# Designing a minibinder against ribosomal protein uL6

The target is uL6, a protein of the large ribosomal subunit. Its binding site spans a helix (Gln142, Glu146, Ala149, Phe150), a strand (Val112 to Gln115) and neighbouring loops (including Phe108, His110, Pro117 and Arg151). All structures and binding outcomes here are computed predictions, and none comes from an assay.

Target sequence: MSRVAKYPVKVPAGVDIKLDGETLTVKGSQGTLSMSVHKDVVIGQEDGQLTFTPSEAAKSWAMVGTTRALVQNLVTGVSEGFTKSLEIIGVGYRAQAKGQTLNLSLGFSHPVDYQLPEGVVAETPKNTVIVLKSADKQKLGQVAAEIRAFRPPEPYKGKGVRYADEQVRRKEAKKK

Starting binder, 63 residues forming two helices: DEKLIDELEYSAVMQKLLAIKARHAVAEGGLSERTERELRSIARRAYEIARMLREIAEELKRQ

Computed backbone of the complex, before any changes:
């Protein structure tokens, strides 16, 4: 039994919680997010905290920990938001954010125009740096992965799009 | 052929964009269950085609 599954999620000032049937809605300064609550989990609300316990139908505490982690992400996301940065390596490779479109020059015959989904904002403080922001941690991670996948770092010179904290393994060049 | 390699690489990117658009449409909601199933199938197939195109392009570079 995990003790993390029993620890409550603190609800910071400015974050409103609404539990309506099976739907938990979390509203804060960065936006509003909701999720479906698994039938094996009972969410309680007391003294500015959310608590998580198994329902009567639950056979274990397994879903309690998962649900707590997801709810923590919602609360953090709507209050503080999440940020993920990408770096572009390669001569002539660049990015520019224009509203909800991210224009990528990655060495293909044409630029790639990526449409950002609702709730994700991209900024390009340098033409080699993409900063992604969202209240939705899962969506943010997916968008970052989609952008990186257009040209992942190649093994010889490391050219491509990488996460800012990514360690890229490079291969030795083939002999002539 | 360098032109063929460039065409395959860009085609792979276009397939990825199609897959991404289909996945975003499903995520937005408001579609019938049948439409969502078809879009998820399109996205899966487009990613597979993109992978195949990229693999062929990489193989041609080694020749």
């Amino acid at each position: 039994m995990s003790r993390v599954a029993k620890y409550p999620v603190k609800v910071p000032a400015g974050v409103d919680i609404k539990l309506d049937g099976e739907t938990l809605t979390v509203k804060g300064s960065q936006g509003t997010l909701s999720m479906s609550v698994h039938k094996d989990v009972v969410i309680g609300q007391e003294d500015g905290q959310l608590t998580f316990t198994p329902s009567e139908a639950a056979k274990s505490w397994a879903m309690v920990g998962t649900t707590r982690a997801l709810v923590q992400n919602l609360v953090t996301g709507v209050s503080e938001g999440f940020t993920k940065s990408l770096e572009i390596i390669g001569v002539g490779y660049r990015a520019q954010a224009k509203g909800q479109t991210l224009n990528l020059s990655l060495g293909f015959s044409h630029p790639v125009d990526y449409q950002l989904p609702e709730g994700v904002v991209a900024e390009t403080p340098k033409n080699t740096v993409i900063v992604l922001k969202s209240a939705d941690k899962q969506k943010l991670g997916q968008v970052a992965a989609e952008i990186r996948a257009f040209r992942p770092p190649e093994p010889y010179k490391g050219k491509g799009v990488r996460y800012a904290d990514e360690q890229v393994r490079r291969k030795e060049a083939k002999k002539k | 052929d360098e032109k063929l390699i460039d065409e395959l690489e860009y085609s792979a990117v276009m397939q990825k964009l199609l897959a991404i658009k289909a996945r975003h449409a499903v995520a937005e909601g408001g579609l019938s269950e049948r439409t969502e199933r078809e879009l998820r199938s399109i996205a899966r197939r487009a990613y597979e085609i993109a992978r195949m195109l990229r693999e062929i392009a990489e193989e041609l570079k080694r020749q």

Each variant is made from, and compared with, the best design so far, called the reference. Replacements are always in the binder, and the residues they contact belong to the target.

## 1. Positions 13, 16 and 23

Should I prioritize valine 13 to aspartate, lysine 16 to glutamate and arginine 23 to glutamine? In the first helix, Val13 packs against Phe108, Val112 and Phe150, Lys16 touches Phe150 and hydrogen-bonds to Ala149's backbone, and Arg23 pairs with Glu146.

No; predicted binding falls sharply. No reliable pose emerges, plausibly because acids suit this hydrophobic patch poorly.

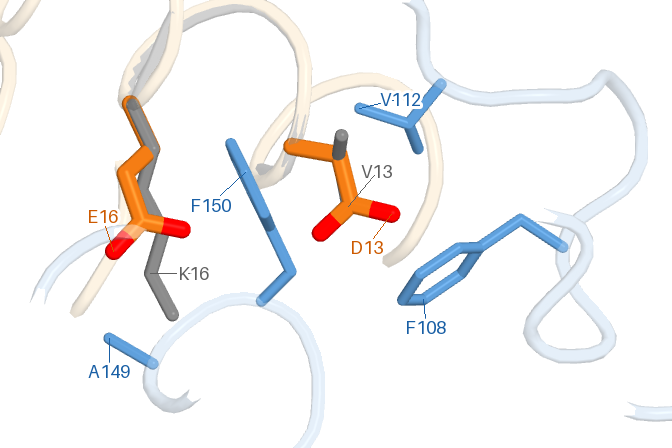
Asp13 and Glu16, overlaid on the reference pose near Phe108 and Phe150, with old side chains gray, new ones orange and target residues blue. The close-ups each come from a single predicted structure, whose polar contacts are dashed; some don't hold up in repeat predictions, and the text doesn't count them.

## 2. Positions 24 and 54

Should I expect histidine 24 to arginine and arginine 54 to phenylalanine to change binding? His24 touches Tyr114 and Pro117 and hydrogen-bonds to Glu146. Arg54, in the second helix, lies near the similarly charged Arg151.

Yes, predicted binding improves, and this becomes the reference. Arg24 keeps Pro117, forms a salt bridge with Glu146, and hydrogen-bonds to Tyr114 and Gln115's backbone. Phe54 trades likely repulsion for packing on Phe108. Either could explain the gain, although Ile20 loses Phe150.

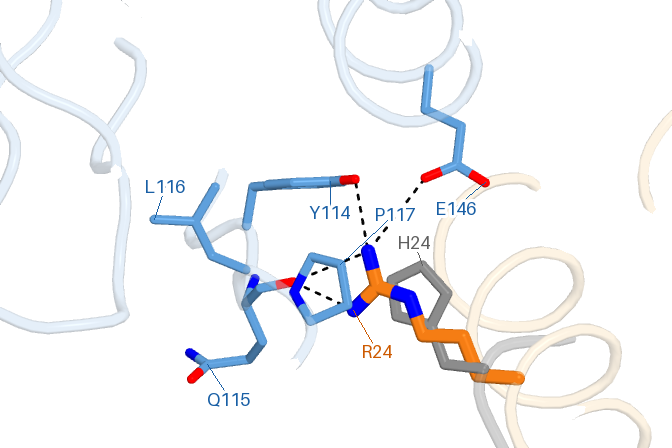
Histidine 24 to arginine beside Tyr114, Gln115 and Glu146.

## 3. Positions 20, 24 and 54

How would isoleucine 20 to asparagine, arginine 24 to asparagine and phenylalanine 54 to leucine change engagement? Ile20 rests against Tyr114 and Glu146, Arg24 bridges to Glu146, and Phe54 touches Phe108.

Modelled engagement weakens greatly, leaving the pose uncertain. Asparagine probably lacks both the hydrophobic surface for position 20 and the reach and charge for position 24.

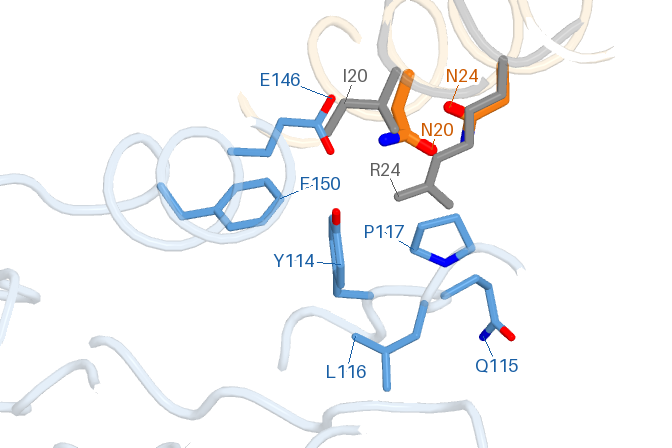
Asn20 and Asn24, overlaid on the reference pose near Tyr114 and Glu146.

## 4. Positions 10 and 47

True or false: the variant with tyrosine 10 to leucine and tyrosine 47 to phenylalanine is predicted to bind less tightly than the reference. Tyr10 lies against His110, while Tyr47 grazes Glu146.

True, it is predicted to bind less tightly. Leu10 still meets His110, Phe47 has no stable contact, and Arg23 gains a bridge to Glu146. These contacts do not readily explain the decline.

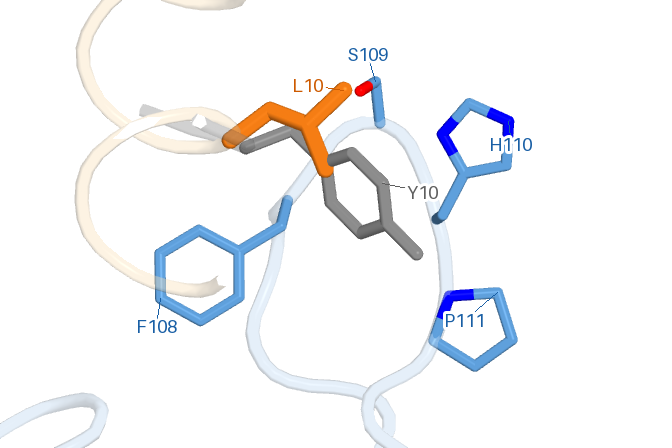
Tyrosine 10 to leucine beside Phe108 and His110.

## 5. Positions 18, 35 and 47

Should I prioritize leucine 18 to alanine, threonine 35 to valine and tyrosine 47 to arginine? Only Tyr47 reaches the target, brushing Glu146.

There is no particular reason to; predicted binding is about the same, and the reference stays. None of the new residues engages the target steadily, and gains and losses elsewhere seem to cancel.

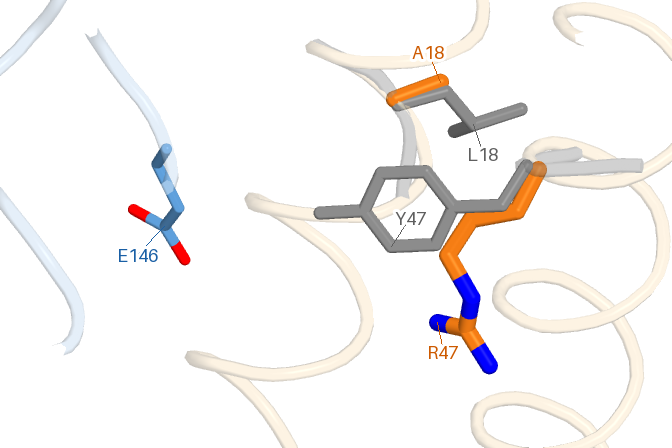
Tyrosine 47 to arginine and leucine 18 to alanine, shown with Glu146.

## 6. Positions 9, 10 and 61

Should I expect glutamate 9 to valine, tyrosine 10 to phenylalanine and lysine 61 to glutamate to leave binding intact? Glu9 touches Phe108 and pairs with Arg151, Tyr10 meets His110, and Lys61 sits near Arg151.

No, predicted binding becomes far worse, with no dependable pose. Losing Glu9's salt bridge may outweigh any repulsion relieved at position 61.

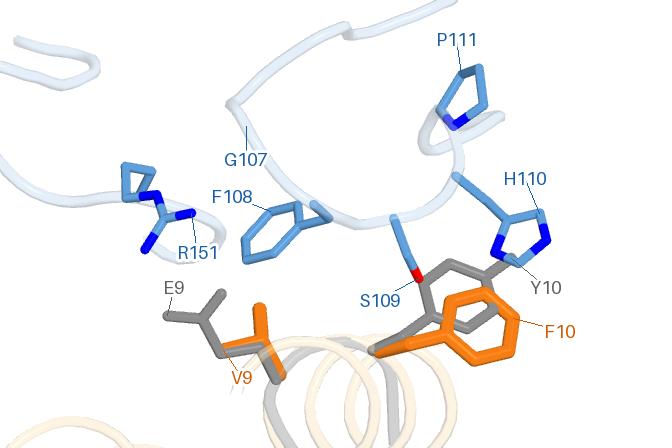
Val9 and Phe10, overlaid on the reference pose near Phe108, His110 and Arg151.

## 7. Positions 13, 20 and 54

How would valine 13 to tryptophan, isoleucine 20 to arginine and phenylalanine 54 to tryptophan change engagement? Val13 and Phe54 share Phe108, and Ile20 contacts Tyr114 and Glu146.

Predicted engagement drops steeply, and the placement is unreliable. The tryptophans may crowd Phe108, while arginine puts charge into a packing position.

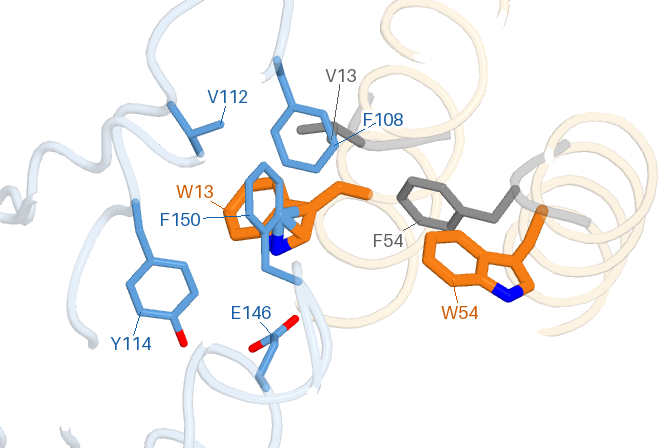
Valine 13 and phenylalanine 54 to tryptophan near Phe108 and Phe150.

## 8. Positions 20, 54 and 55

True or false: isoleucine 20 to arginine, phenylalanine 54 to arginine and glutamate 55 to lysine together loosen predicted binding. Ile20 meets Tyr114 and Glu146, Phe54 meets Phe108, and Glu55 has no steady partner.

True, by a wide margin, and no convincing pose remains. Hydrophobic packing is probably lost, and Arg54 may again repel Arg151.

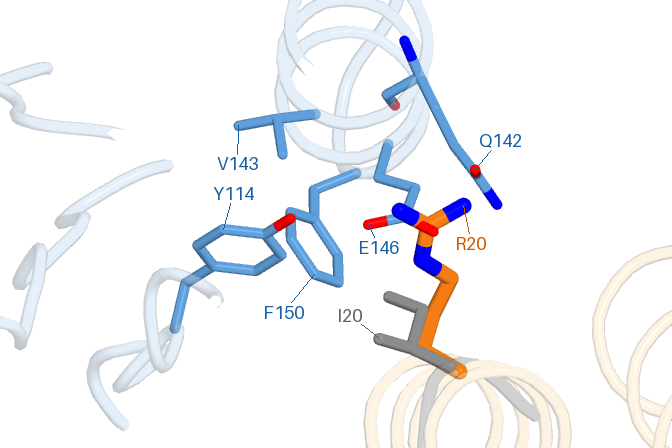
Arg20, overlaid on the reference pose near Tyr114, Glu146 and Phe150.

## 9. Positions 6, 9 and 24

Should I prioritize aspartate 6 to isoleucine, glutamate 9 to valine and arginine 24 to glutamate? Asp6 skims Ser109, while Glu9 and Arg24 pair with Arg151 and Glu146, respectively.

No; computed binding falls heavily, and the pose is unresolved. Neither salt bridge can survive these replacements, and Glu24 would likely repel Glu146.

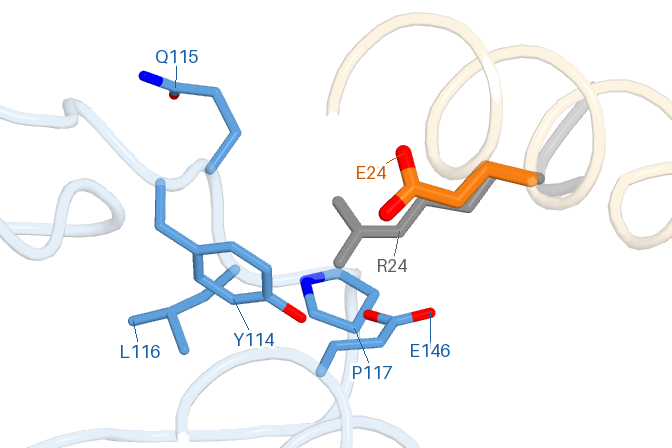
Glu24, overlaid on the reference pose near Tyr114 and Glu146.

## 10. Positions 8, 13 and 16

Should I expect leucine 8 to isoleucine, valine 13 to arginine and lysine 16 to arginine to change binding? Leu8 has no lasting contact, Val13 sits among Phe108, Val112 and Phe150, and Lys16 meets Ala149 and Phe150.

Yes, predicted binding is much worse, without a trustworthy pose. The other replacements are conservative, so the large, charged Arg13 is the likeliest cause.

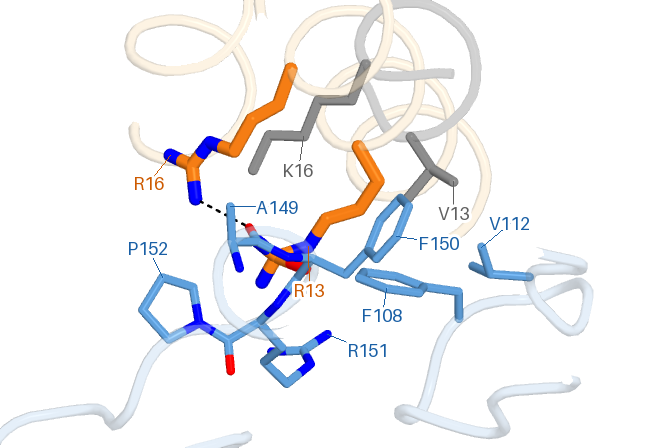
Valine 13 and lysine 16 to arginine near Phe108, Phe150 and Arg151.

## 11. Positions 16, 35 and 38

How would lysine 16 to leucine, threonine 35 to valine and glutamate 38 to arginine change engagement? Only Lys16 has steady contacts, touching Phe150 and hydrogen-bonding to Ala149's backbone.

Predicted engagement strengthens, making this the reference. Leu16 packs against Ala149 and Phe150, while Leu17 loses Val112. Val35 and Arg38 remain outside the interface, suggesting that hydrophobic packing at position 16 is worth more than the hydrogen bond.

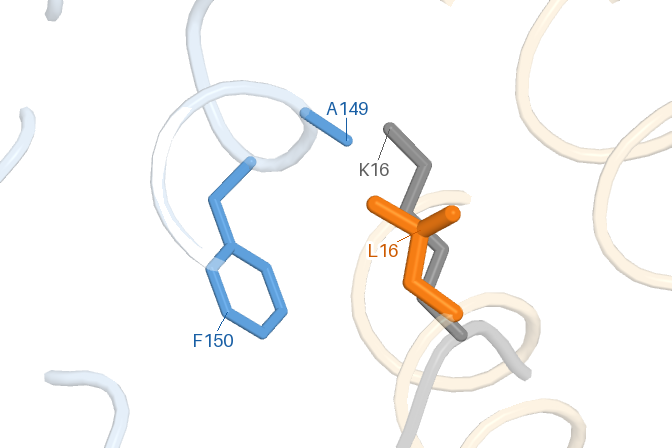
Lysine 16 to leucine beside Ala149 and Phe150.

## 12. Positions 9, 10 and 17

True or false: glutamate 9 to serine, tyrosine 10 to isoleucine and leucine 17 to alanine together loosen predicted binding. Glu9 meets Phe108 and Arg151, Tyr10 meets His110, and Leu17 meets Phe150.

True, predicted binding weakens. Ser9 keeps Phe108 but loses the salt bridge, Ile10 only brushes the loop, and Ala17 no longer reaches Phe150. New contacts from Asp6, Ile20 and Arg51 apparently cannot compensate.

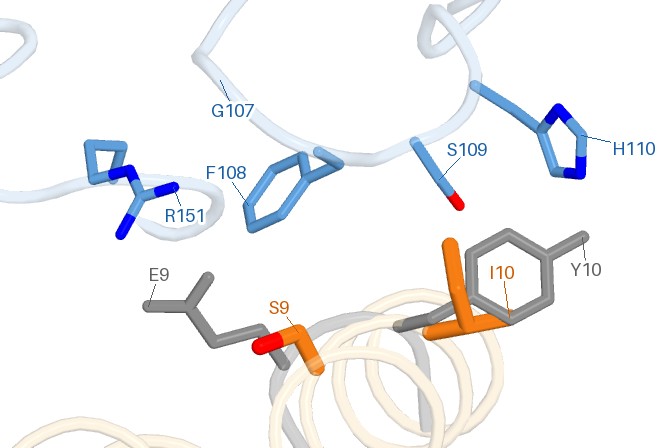
Glutamate 9 to serine and tyrosine 10 to isoleucine near Phe108, His110 and Arg151.

## 13. Positions 9, 16 and 62

Should I prioritize glutamate 9 to leucine, leucine 16 to tryptophan and arginine 62 to phenylalanine? Glu9 pairs with Arg151, Leu16 covers Ala149 and Phe150, and Arg62 grazes Tyr156.

No; predicted binding falls a long way, leaving the placement in doubt. Leu9 cannot form the salt bridge, and Trp16 may be too bulky.

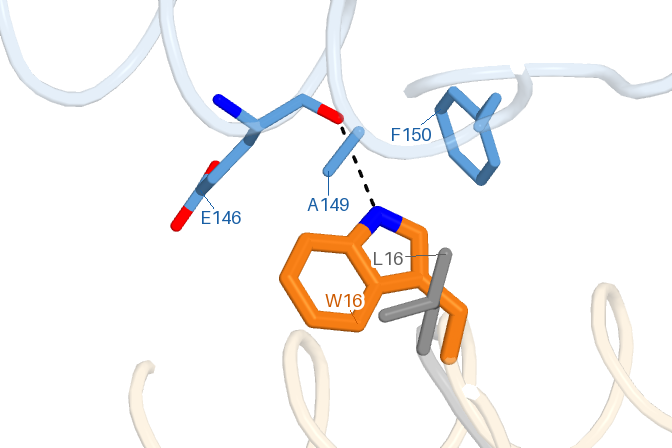
Leucine 16 to tryptophan beside Ala149 and Phe150.

## 14. Positions 13 and 23

Should I expect valine 13 to leucine and arginine 23 to leucine to leave binding intact? Val13 contacts Phe108, Val112 and Phe150, while Arg23 lightly touches Gln142 and Glu146.

No, modelled binding worsens. Leu13 keeps the same partners, Leu23 only brushes Gln142, and Ile20 and Phe54 gain Phe150. The contacts leave the cause unclear, though a poorer fit at 13 or lost attraction to Glu146 is plausible.

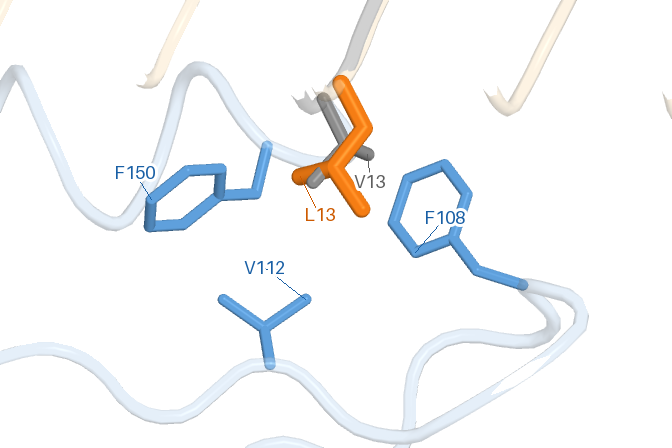
Valine 13 to leucine among Phe108, Val112 and Phe150.

## 15. Positions 16 and 61

How would leucine 16 to alanine and lysine 61 to histidine change engagement? Leu16 rests on Ala149 and Phe150, and Lys61 lies near the positive Arg151.

Predicted engagement weakens greatly. Ala16 keeps Phe150 but loses Ala149, and His61 has no steady contact. Alanine is probably too small to cover this surface.

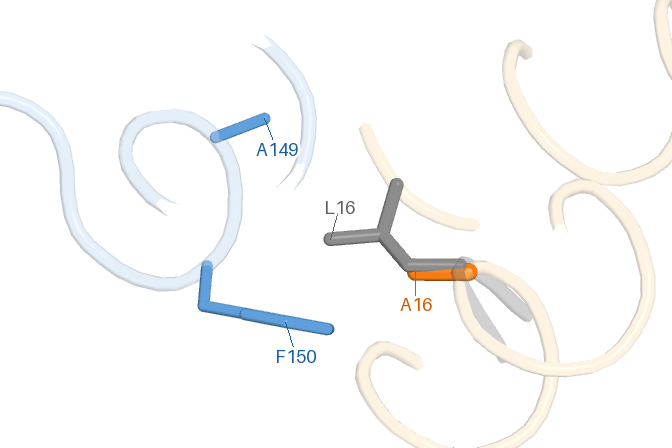
Leucine 16 to alanine beside Ala149 and Phe150.

## 16. Positions 14, 20 and 46

True or false: methionine 14 to glutamine, isoleucine 20 to phenylalanine and alanine 46 to asparagine together loosen predicted binding. Only Ile20 has steady partners, Tyr114 and Glu146.

False; the variant is predicted to bind more tightly and becomes the reference. Phe20 keeps those partners and adds Phe150, while Gln14 and Asn46 make no stable contact. The ring probably fills the space between the target's aromatic side chains better.

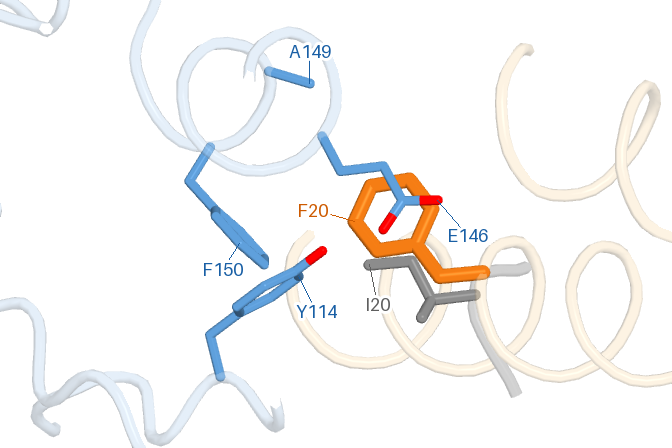
Isoleucine 20 to phenylalanine among Tyr114, Glu146 and Phe150.

## 17. Positions 17, 20 and 51

Should I prioritize leucine 17 to lysine, phenylalanine 20 to arginine and arginine 51 to phenylalanine? Leu17 and Phe20 both pack against Phe150, and Arg51 hydrogen-bonds to Ala149's backbone.

No; predicted binding falls drastically, with no credible pose. Charges around Phe150 probably disrupt packing, and Phe51's side chain cannot supply the hydrogen bond.

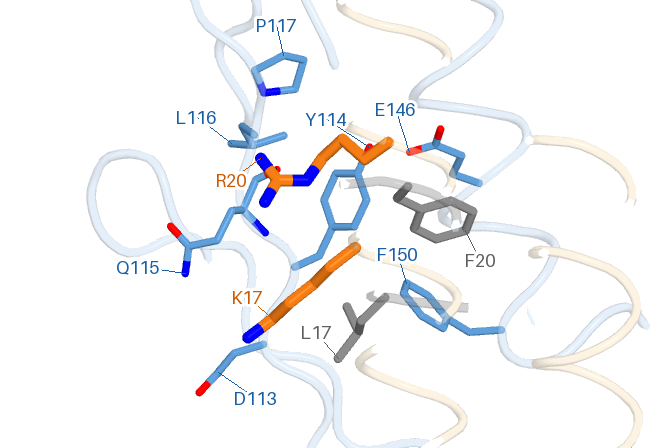
Leucine 17 to lysine and phenylalanine 20 to arginine near Tyr114 and Phe150.

## What the target wants

The best design is variant 16, which also carries the replacements from variants 2 and 11. It is predicted to bind far better than the starting design, with a confidently modelled interface.

Final sequence: DEKLIDELEYSAVQQLLLAFKARRAVAEGGLSERVERRLRSIARRNYEIARMLFEIAEELKRQ

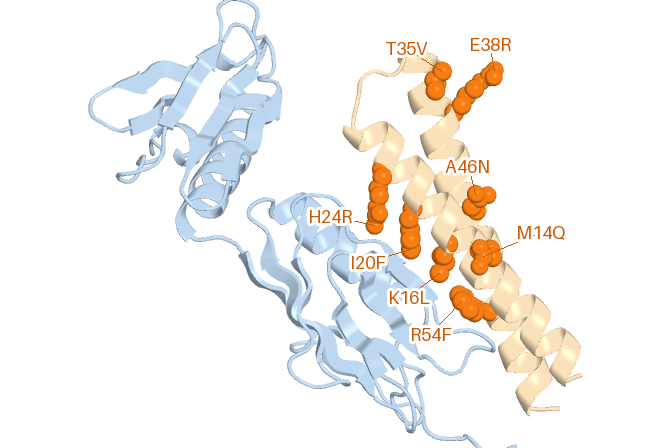
The final complex, with the target pale blue, the binder pale orange and side chains that differ from the start as orange spheres.

Because replacements come in groups, individual preferences are inferences. The predictions favor a hydrophobic core against the target's Phe108, Val112, Tyr114 and Phe150: a compact valine at binder position 13, leucines at 16 and 17, and phenylalanines at 20 and 54.

Around that core, they favor complementary charges, with the binder's Glu9 and Glu58 facing Arg151, and its Arg23 and Arg24 facing Glu146. The best design also keeps Tyr10 against His110 and Arg51 bonded to Ala149's backbone.

The predictions argue against charge at 13, 17 or 20, tryptophan at 13 or 16, alanine at 16, and giving up the salt bridges at 9 and 24.